The starting design is a helical minibinder of 81 residues, set against a bacterial peptidase M15C domain-containing protein with its first and third helices lying across the target's strands.

Target: MNALLPAFRLALVLALEQANRETVGKFTNFYAWVIFETYRSQTRQDYLYAQGRTRPGSIVTHTKHSRHTERDAADIVWLDRKGRFHWDGPLVLWQILGHAARTYGLEWGGDWSSFVDLPHIQAKAREVP

Starting binder: MKKKDMTPEEKEFLKKLEKFFGEMIEAKDIETLEKIAKEYVKLFANHVEKDEEESENFLEAFLNISQVALLKLKRLEEAKK

A model of the two together, with the target as the first chain:
């Protein structure tokens, strides 16, 4: 078990608890923030990287070395009241997720100046002691 | 990853998860919620022994199931006053 590094997992769980607490009741169709993807094997990452390059399809990743393979990244999406996964919604909804991520020292893909990725949360770069 | 970028196998699994979540959200008592959670645990146990990557995908789904169940339990308790 355990696809995520322990320190990152703790921060993520706390951020999701805050995001859920602060979002619930504010949007008619919103039920909960949920983890959609955490760990991705290097084999899976290589397969996705090949798409739109050596395999047919559109490009879905720009790197061979995803933070998801390092177990310190997760994609968070929201669940509606019928149990369906959603990647859409107004920016003010996603900003609640982003605020929670920043509160626990995590990096939110919605804050990026290029290639904004609202579902993406990752640990900040490690500093060598 | 968006829904349109999924393989047919991944889309079929997503449908099963959405069904479980929908039933959990609609549950009106703890007994029903427990029954739904037990069905998911059976599905999870059947997949854990297949291969490592498939087991990790089901583990991620299990974390979501647990999180949604805890939220539903809290809301059911608040409804009891």
């Amino acid at each position: 078990m355990n696809a995520l590094l322990p320190a990152f997992r703790l921060a993520l769980v706390l951020a999701l608890e805050q995001a859920n607490r602060e979002t619930v009741g504010k949007f008619t169709n919103f039920y909960a923030w949920v983890i959609f993807e955490t760990y991705r094997s290097q084999t899976r990452q290589d397969y996705l990287y090949a798409q739109g390059r050596t395999r047919p399809g559109s490009i879905v990743t720009h790197t061979k070395h995803s933070r998801h393979t390092e177990r310190d990244a997760a994609d968070i999406v929201w669940l509606d009241r019928k149990g369906r996964f959603h990647w859409d919604g107004p920016l003010v909804l996603w900003q609640i997720l982003g605020h929670a991520a920043r509160t626990y020292g995590l990096e939110w893909g919605g804050d990026w100046s290029s290639f904004v990725d609202l579902p993406h949360i990752q640990a900040k770069a490690r500093e060598v002691p | 990853m968006k829904k349109k970028d999924m393989t047919p196998e991944e889309k079929e699994f997503l449908k099963k998860l959405e069904k479980f979540f929908g039933e959990m959200i609609e549950a009106k008592d703890i007994e029903t919620l427990e029954k739904i959670a037990k069905e998911y645990v059976k599905l999870f146990a059947n997949h854990v022994e297949k291969d490592e990557e498939e087991s990790e995908n089901f583990l991620e789904a299990f974390l979501n199931i647990s999180q949604v169940a805890l939220l539903k339990l809290k809301r059911l308790e608040e409804a009891k006053k």

Every structure and binding effect here comes from calculation, with nothing measured at the bench. Binder helix 1 presents L14, L17, E18 and F21 to target F85, while helix 3 follows the target from Y31 to T38. The binder's N-terminus reaches target D75 and W87.

The first mutant is E18V+E60D+L71Q. Binder E18 rests on target G83, R84 and F85 and hydrogen-bonds to the F85 backbone, E60 lies on target T38, and L71 grazes target N20, Y31 and A32. Here the swaps lower predicted binding, and the start remains the baseline. The binder shifts, and D60 gains backbone hydrogen bonds to target E37 and T38. V18 keeps the packing but cannot make the F85 bond, which may be part of the cost.

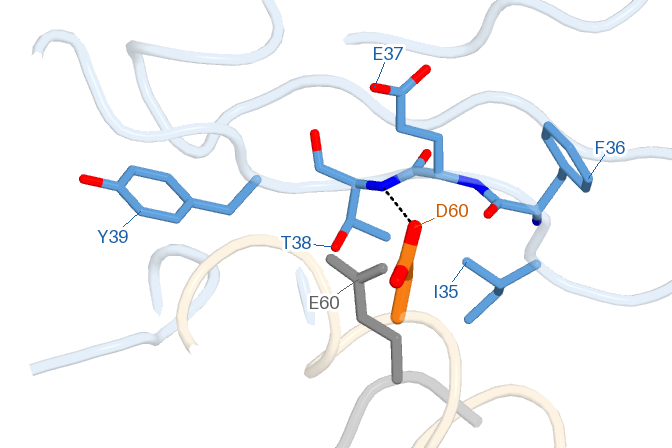
E60D beside target F36, E37 and T38, with the old side chain gray, the new one orange and target residues blue. These views use one predicted model apiece and draw its polar contacts as dashes; some don't hold up in repeat predictions, and the text doesn't count them.

D5T+E18R changes binder D5, which only brushes target V60, and again replaces E18 at target F85. The pair likely disfavors complex formation, and heavily. No reliable pose emerges. Arginine cannot accept a backbone hydrogen bond and would sit near target R84, so I suspect position 18.

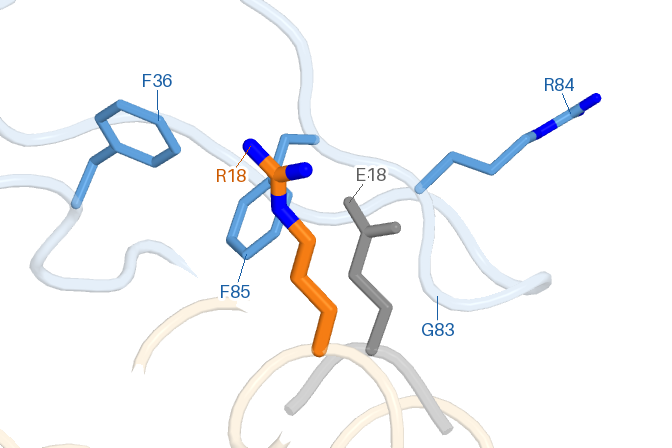
E18R with target G83, R84 and F85.

In L59I+N64G, binder L59 starts against the target's M1, and N64 against target V34 and I35, bonded to the I35 backbone. The mutant leaves predicted binding about unchanged and is not kept. Neither new residue holds a lasting contact, so the old ones seem dispensable at this stage.

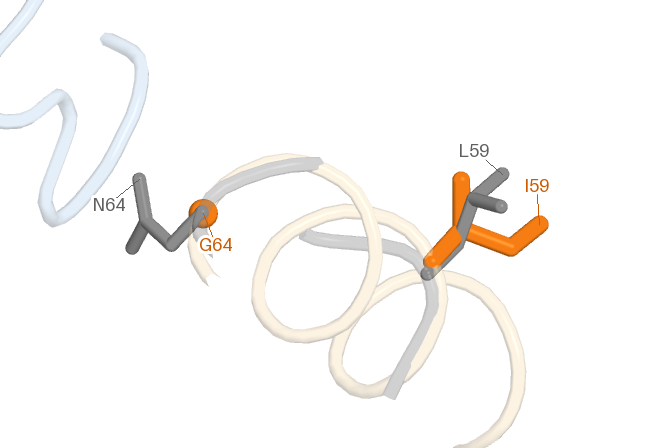
N64G and L59I, with the old binder overlaid on the new pose and no target residue near enough to draw.

E18H+I25L+E60D alters the binder's contacts with target F85 and T38, along with I25, which sits between target Y31 and R81. Basically, this pushes predicted binding sharply downward. The model finds no convincing placement, so even the conservative leucine cannot be judged separately.

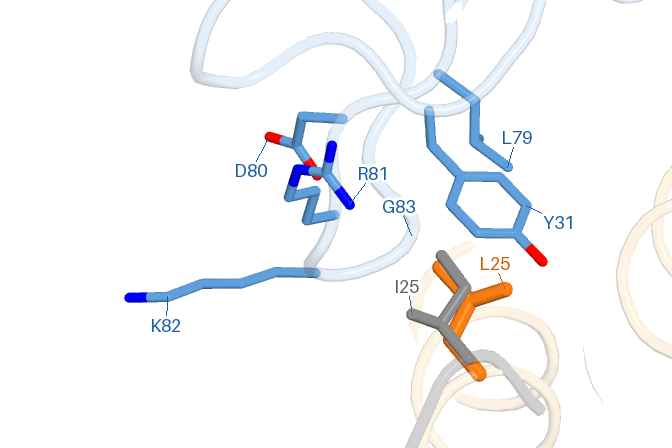
I25L among target Y31, L79 and R81.

E18P+I25A+E53K revisits the same helix 1 sites and removes binder E53, which hydrogen-bonds to target S41. A look at the prediction shows binding severely impaired, with no dependable pose. Proline could distort the helix and alanine offers little to pack with, so there are several plausible culprits.

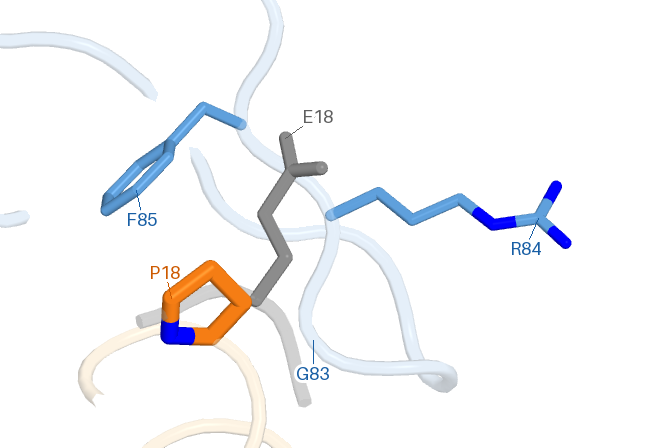
E18P next to target G83, R84 and F85.

M6Q+I25N+L71S replaces binder M6 on target F36, I25 on target Y31 and R81, and the lightly engaged L71. Assessed in the model, it falls far short of the baseline. The complex is left uncertain, perhaps because all these swaps put polar groups where nonpolar ones met the target.

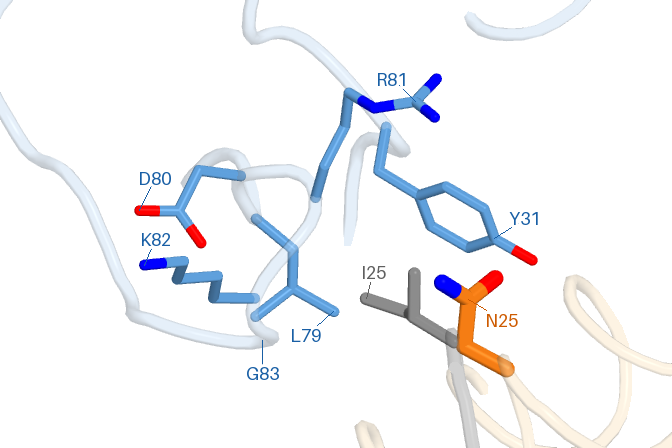
I25N near target Y31, L79 and R81.

N64K+K72M takes binder N64 off target V34 and I35 and changes K72, which just reaches target Y31. Here predicted binding holds about steady, and the baseline stays. K64 bonds to the target F36 backbone and M72 settles on Y31, but the salt bridge from binder E10 to target R44 goes, among other contacts. Gains and losses may simply cancel.

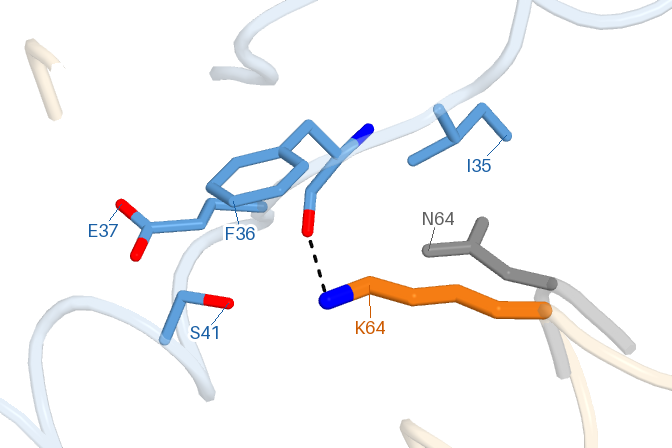
N64K with target I35, F36 and E37, the old binder overlaid on the new pose.

D5V+L14I+I25F changes binder D5 near target V60, L14 on target F85, and I25 on target Y31 and R81. The combination likely disfavors complex formation. All the new side chains touch more of the target, F25 extending to K82 and G83. The cost may lie at the binder's N-terminus, where M1 loses its backbone bonds to target D75 and W87, and K4 approaches the like-charged target R40.

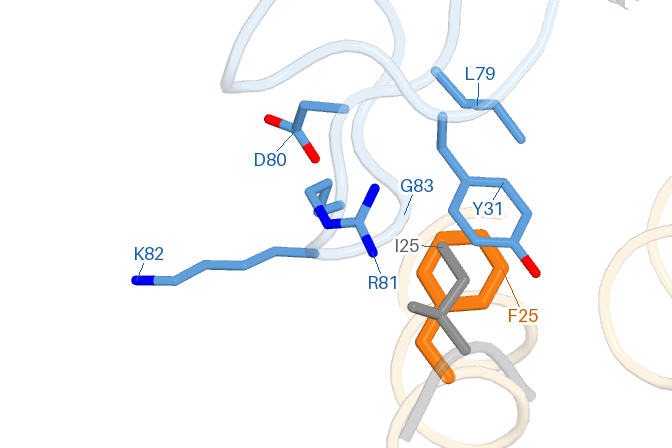
I25F with target Y31, R81, K82 and G83.

E18D+L59H+K72Y shortens the binder's acid at target F85 and changes L59 and K72, near target M1 and Y31 respectively. It greatly weakens predicted binding. There is no trustworthy pose to inspect. Aspartate may be too short to reach the F85 backbone, though either new ring could also be responsible.

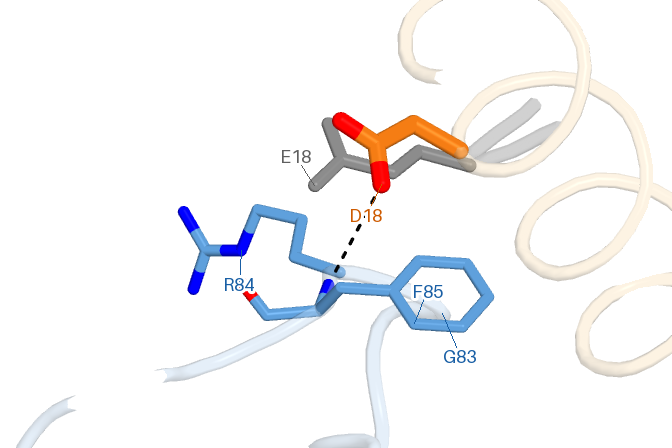
E18D facing target G83, R84 and F85.

E26D+L71I pairs binder E26, which has no regular target partner, with L71 and its glancing contact at target N20, Y31 and A32. Basically, the pair pushes predicted binding upward, and it becomes the baseline. I71 now sits properly on target Y31 and A32, binder V68 meets target L79, and binder Q67 moves its backbone bond from target W33 to I35. D26 still has no partner, so a better fit of the branched isoleucine is the natural reading, though it is not tested alone.

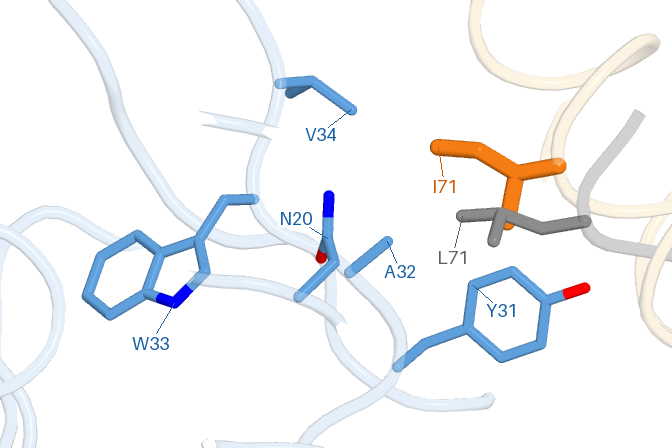
L71I against target N20, Y31 and A32.

On that background comes M6L+E10Y+L14K. Binder M6 lies on target F36 and W87, E10 pairs with target R44, and L14 rests on target F85. Modelling shows improved binding, and all three swaps are carried forward. In a shifted pose, L6 stays on target F36 and Y10 lies against target E37. K14 packs on target F36 and F85 and bonds to the F36 backbone, so lysine plausibly supplies both a greasy stem and a polar tip. Binder N57, E60 and L63 also engage target T38, I35 and V13, respectively.

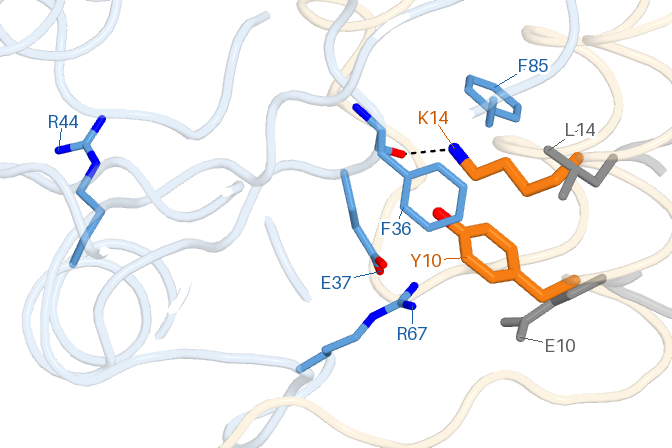
L14K and E10Y around target F36, E37, R44 and F85.

K3E+E18S+E56P changes binder K3, which now lies on target Y39 and forms salt bridges with target D75 and D117. It also replaces E18 at target R84 and F85, and the unengaged E56. In the calculation, it underperforms the baseline. The binder moves, E3 and P56 find no partner, and S18 bonds to the target G83 backbone instead of F85. Both the charge reversal and the shorter side chain could contribute.

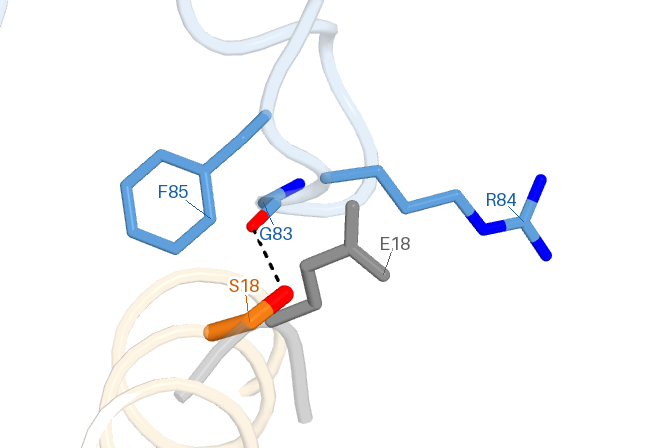
E18S beside target G83, R84 and F85.

M1Q+E53L+E60D involves binder M1, which skims target S66, H68 and T69, along with E53 on target S66 and E60 on target I35. Here predicted binding drops. Q1 finds target W87 and the stretch from D117 to P119, while L53 comes free. D60 bonds to target T38 but sits close to the like-charged E37. That repulsion, or binder K14 losing its bond to target F36 as the pose moves, may outweigh the gains.

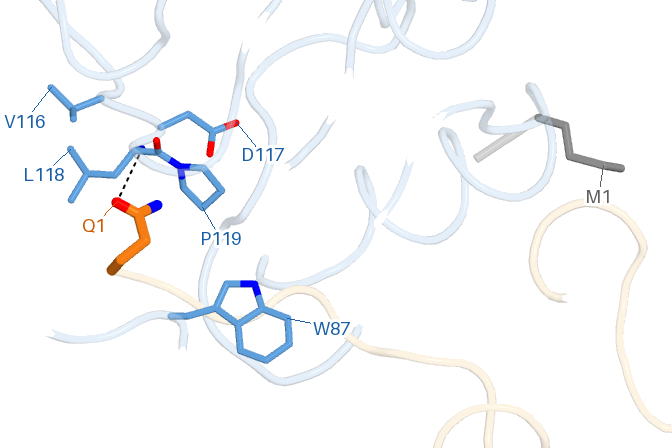
M1Q with target W87, D117, L118 and P119, the old binder overlaid on the new pose.

K3E alone reverses the binder charge that pairs with target D75 and D117. It likely disfavors complex formation. E3 ends up against target W87, and the displaced binder loses the bond from K14 to target F36. The simplest inference is that this acidic patch prefers a positive partner.

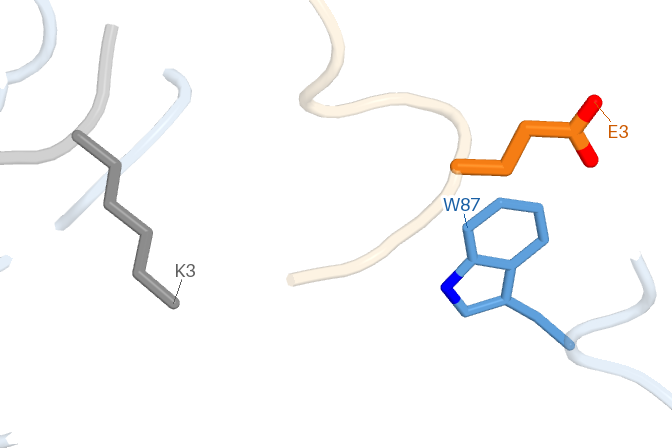
K3E near target W87, with the old binder overlaid on the new pose.

Y10Q, also alone, removes the binder ring lying on target E37. The swap weakens predicted binding by a wide margin. Q10 does hydrogen-bond to E37, but the pose shifts and binder K14, N57 and E60 lose their holds on target F36, T38 and I35. The ring's bulk seems to help seat the binder in a way a hydrogen bond alone does not.

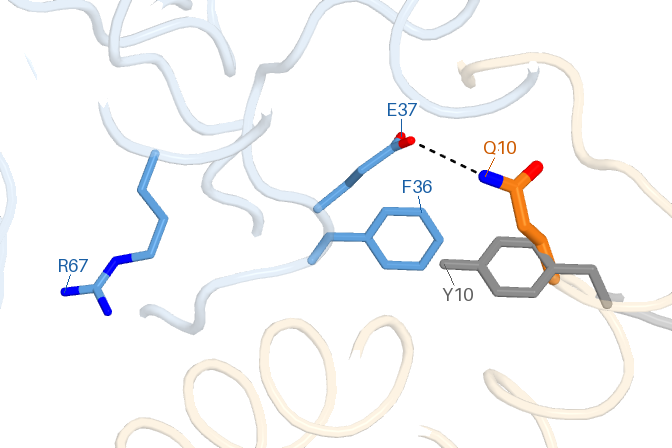
Y10Q with target F36, E37 and R67.

R75E reverses the charge of binder R75, which in this baseline lies near target R81. Basically, it sends predicted binding upward, and the swap is kept. E75 packs against target Y31 and hydrogen-bonds to it, and relief of the repulsion between arginines probably helps. Farther away, binder K2 settles on target Y39 and T69, and binder Y10 bonds to target E37.

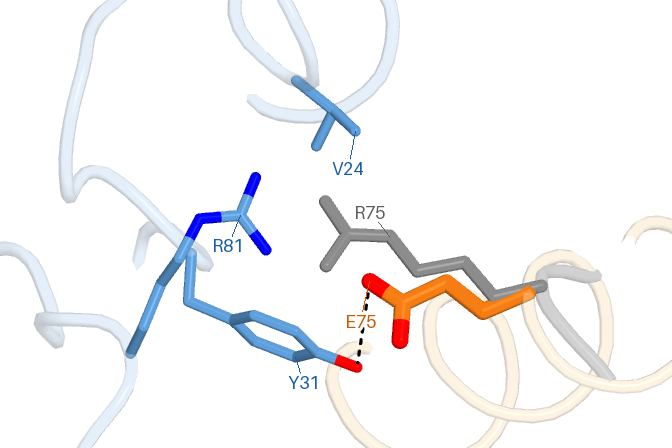
R75E among target V24, Y31 and R81.

E54S+E56Q+E60Q neutralizes three binder acids: E54 has no partner, E56 now pairs with target R40, and E60 lies on target I35. Examined in the model, the mutant impairs binding. Q56 bonds to target T38 and Q60 to the target F36 backbone. However, the salt bridge is gone and the shifted pose takes binder K2 off target Y39 and T69, which may cost more.

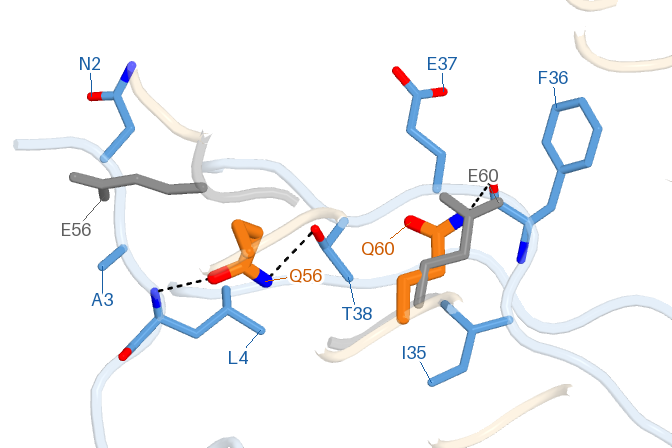
E56Q and E60Q near target I35, F36 and T38.

K3E returns on the current baseline, where binder K3 only skirts target Y39, S66, R67 and H68. Assessed here, it is predicted to bind far less well. E3 holds nothing, so its own contacts explain little. Its neighbor K2, though, loses target Y39, T69 and the salt bridge to D75 as the binder moves. An adjacent acid plausibly makes the whole tail less welcome at the acidic patch.

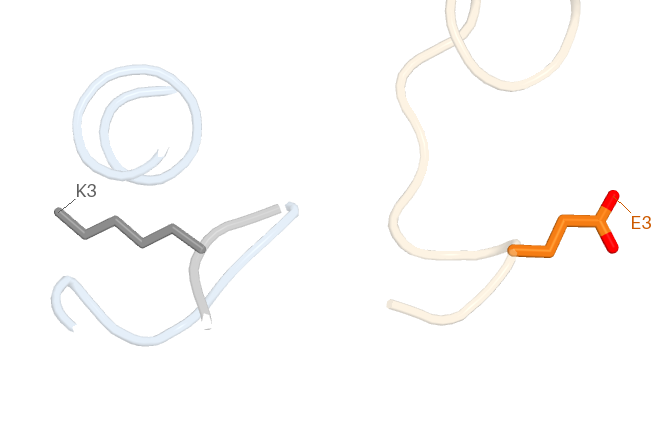
K3E, with the old binder overlaid on the new pose and no target residue within drawing distance.

K3E+F13L+E60I combines that same lightly engaged K3 site with binder F13, which has no lasting target contact, and E60 on target I35. Here the swaps lower predicted binding. E3 moves to target W87, I60 covers target I35 and T38, and L13 stays unengaged. Binder K2 again loses its hold in a shifted pose, consistent with the same trouble at the tail.

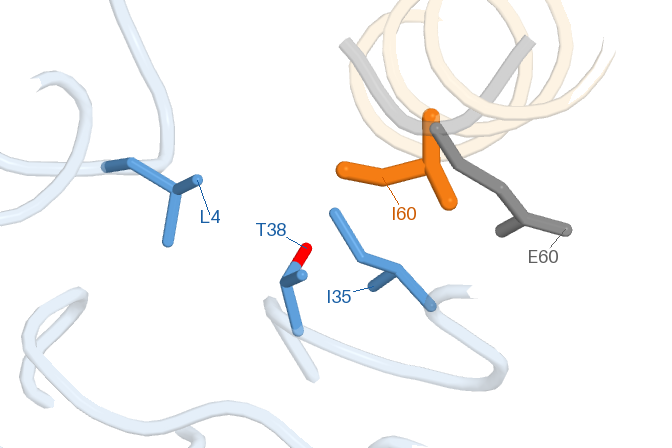
E60I with target L4, I35 and T38, the old binder overlaid on the new pose.

The best design overall carries M6L+E10Y+L14K+E26D+L71I+R75E. It is predicted to bind far better than the start, with a confidently modelled interface.

Final binder: MKKKDLTPEYKEFKKKLEKFFGEMIDAKDIETLEKIAKEYVKLFANHVEKDEEESENFLEAFLNISQVALIKLKELEEAKK

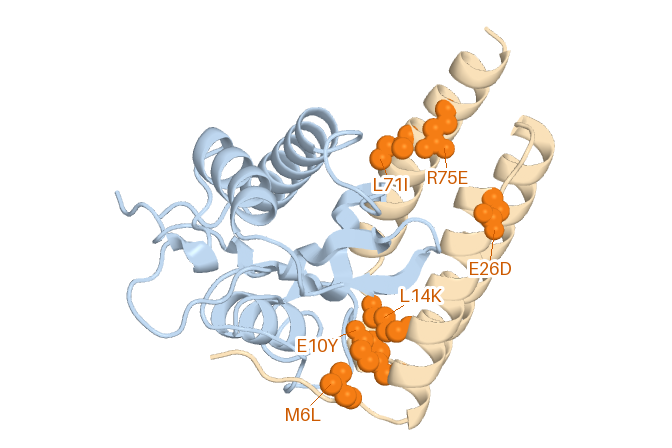
The whole final complex, target pale blue and binder pale orange, with side chains that differ from the start as orange spheres.

For this target, the predictions favor a positively charged binder N-terminus, with K2 reaching target D75 and D117 and K4 also pairing with D75. Along binder helix 1, they favor tyrosine at 10 against target E37, lysine at 14 for target F36, and glutamate at 18 for the target F85 backbone. Nonpolar F21 covers target V34, L79 and F85, and I25 fits between target Y31 and R81. Every mutant that changes binder 18 or 25 fares worse, although always with other swaps present.

On the binder's other side, the favored arrangement has E56 paired with target R40, nonpolar L63 on target V13, L16 and I35, isoleucine at 71 on target V24, Y31 and A32, and glutamate at 75 on target Y31. Binder positions 59 and 64 look tolerant, at least in the starting design. The predictions argue against an acid at binder position 3, glutamine in place of the ring at 10, and a positive charge facing target R81. They also discourage chasing new local contacts that shift the binder off those it already holds.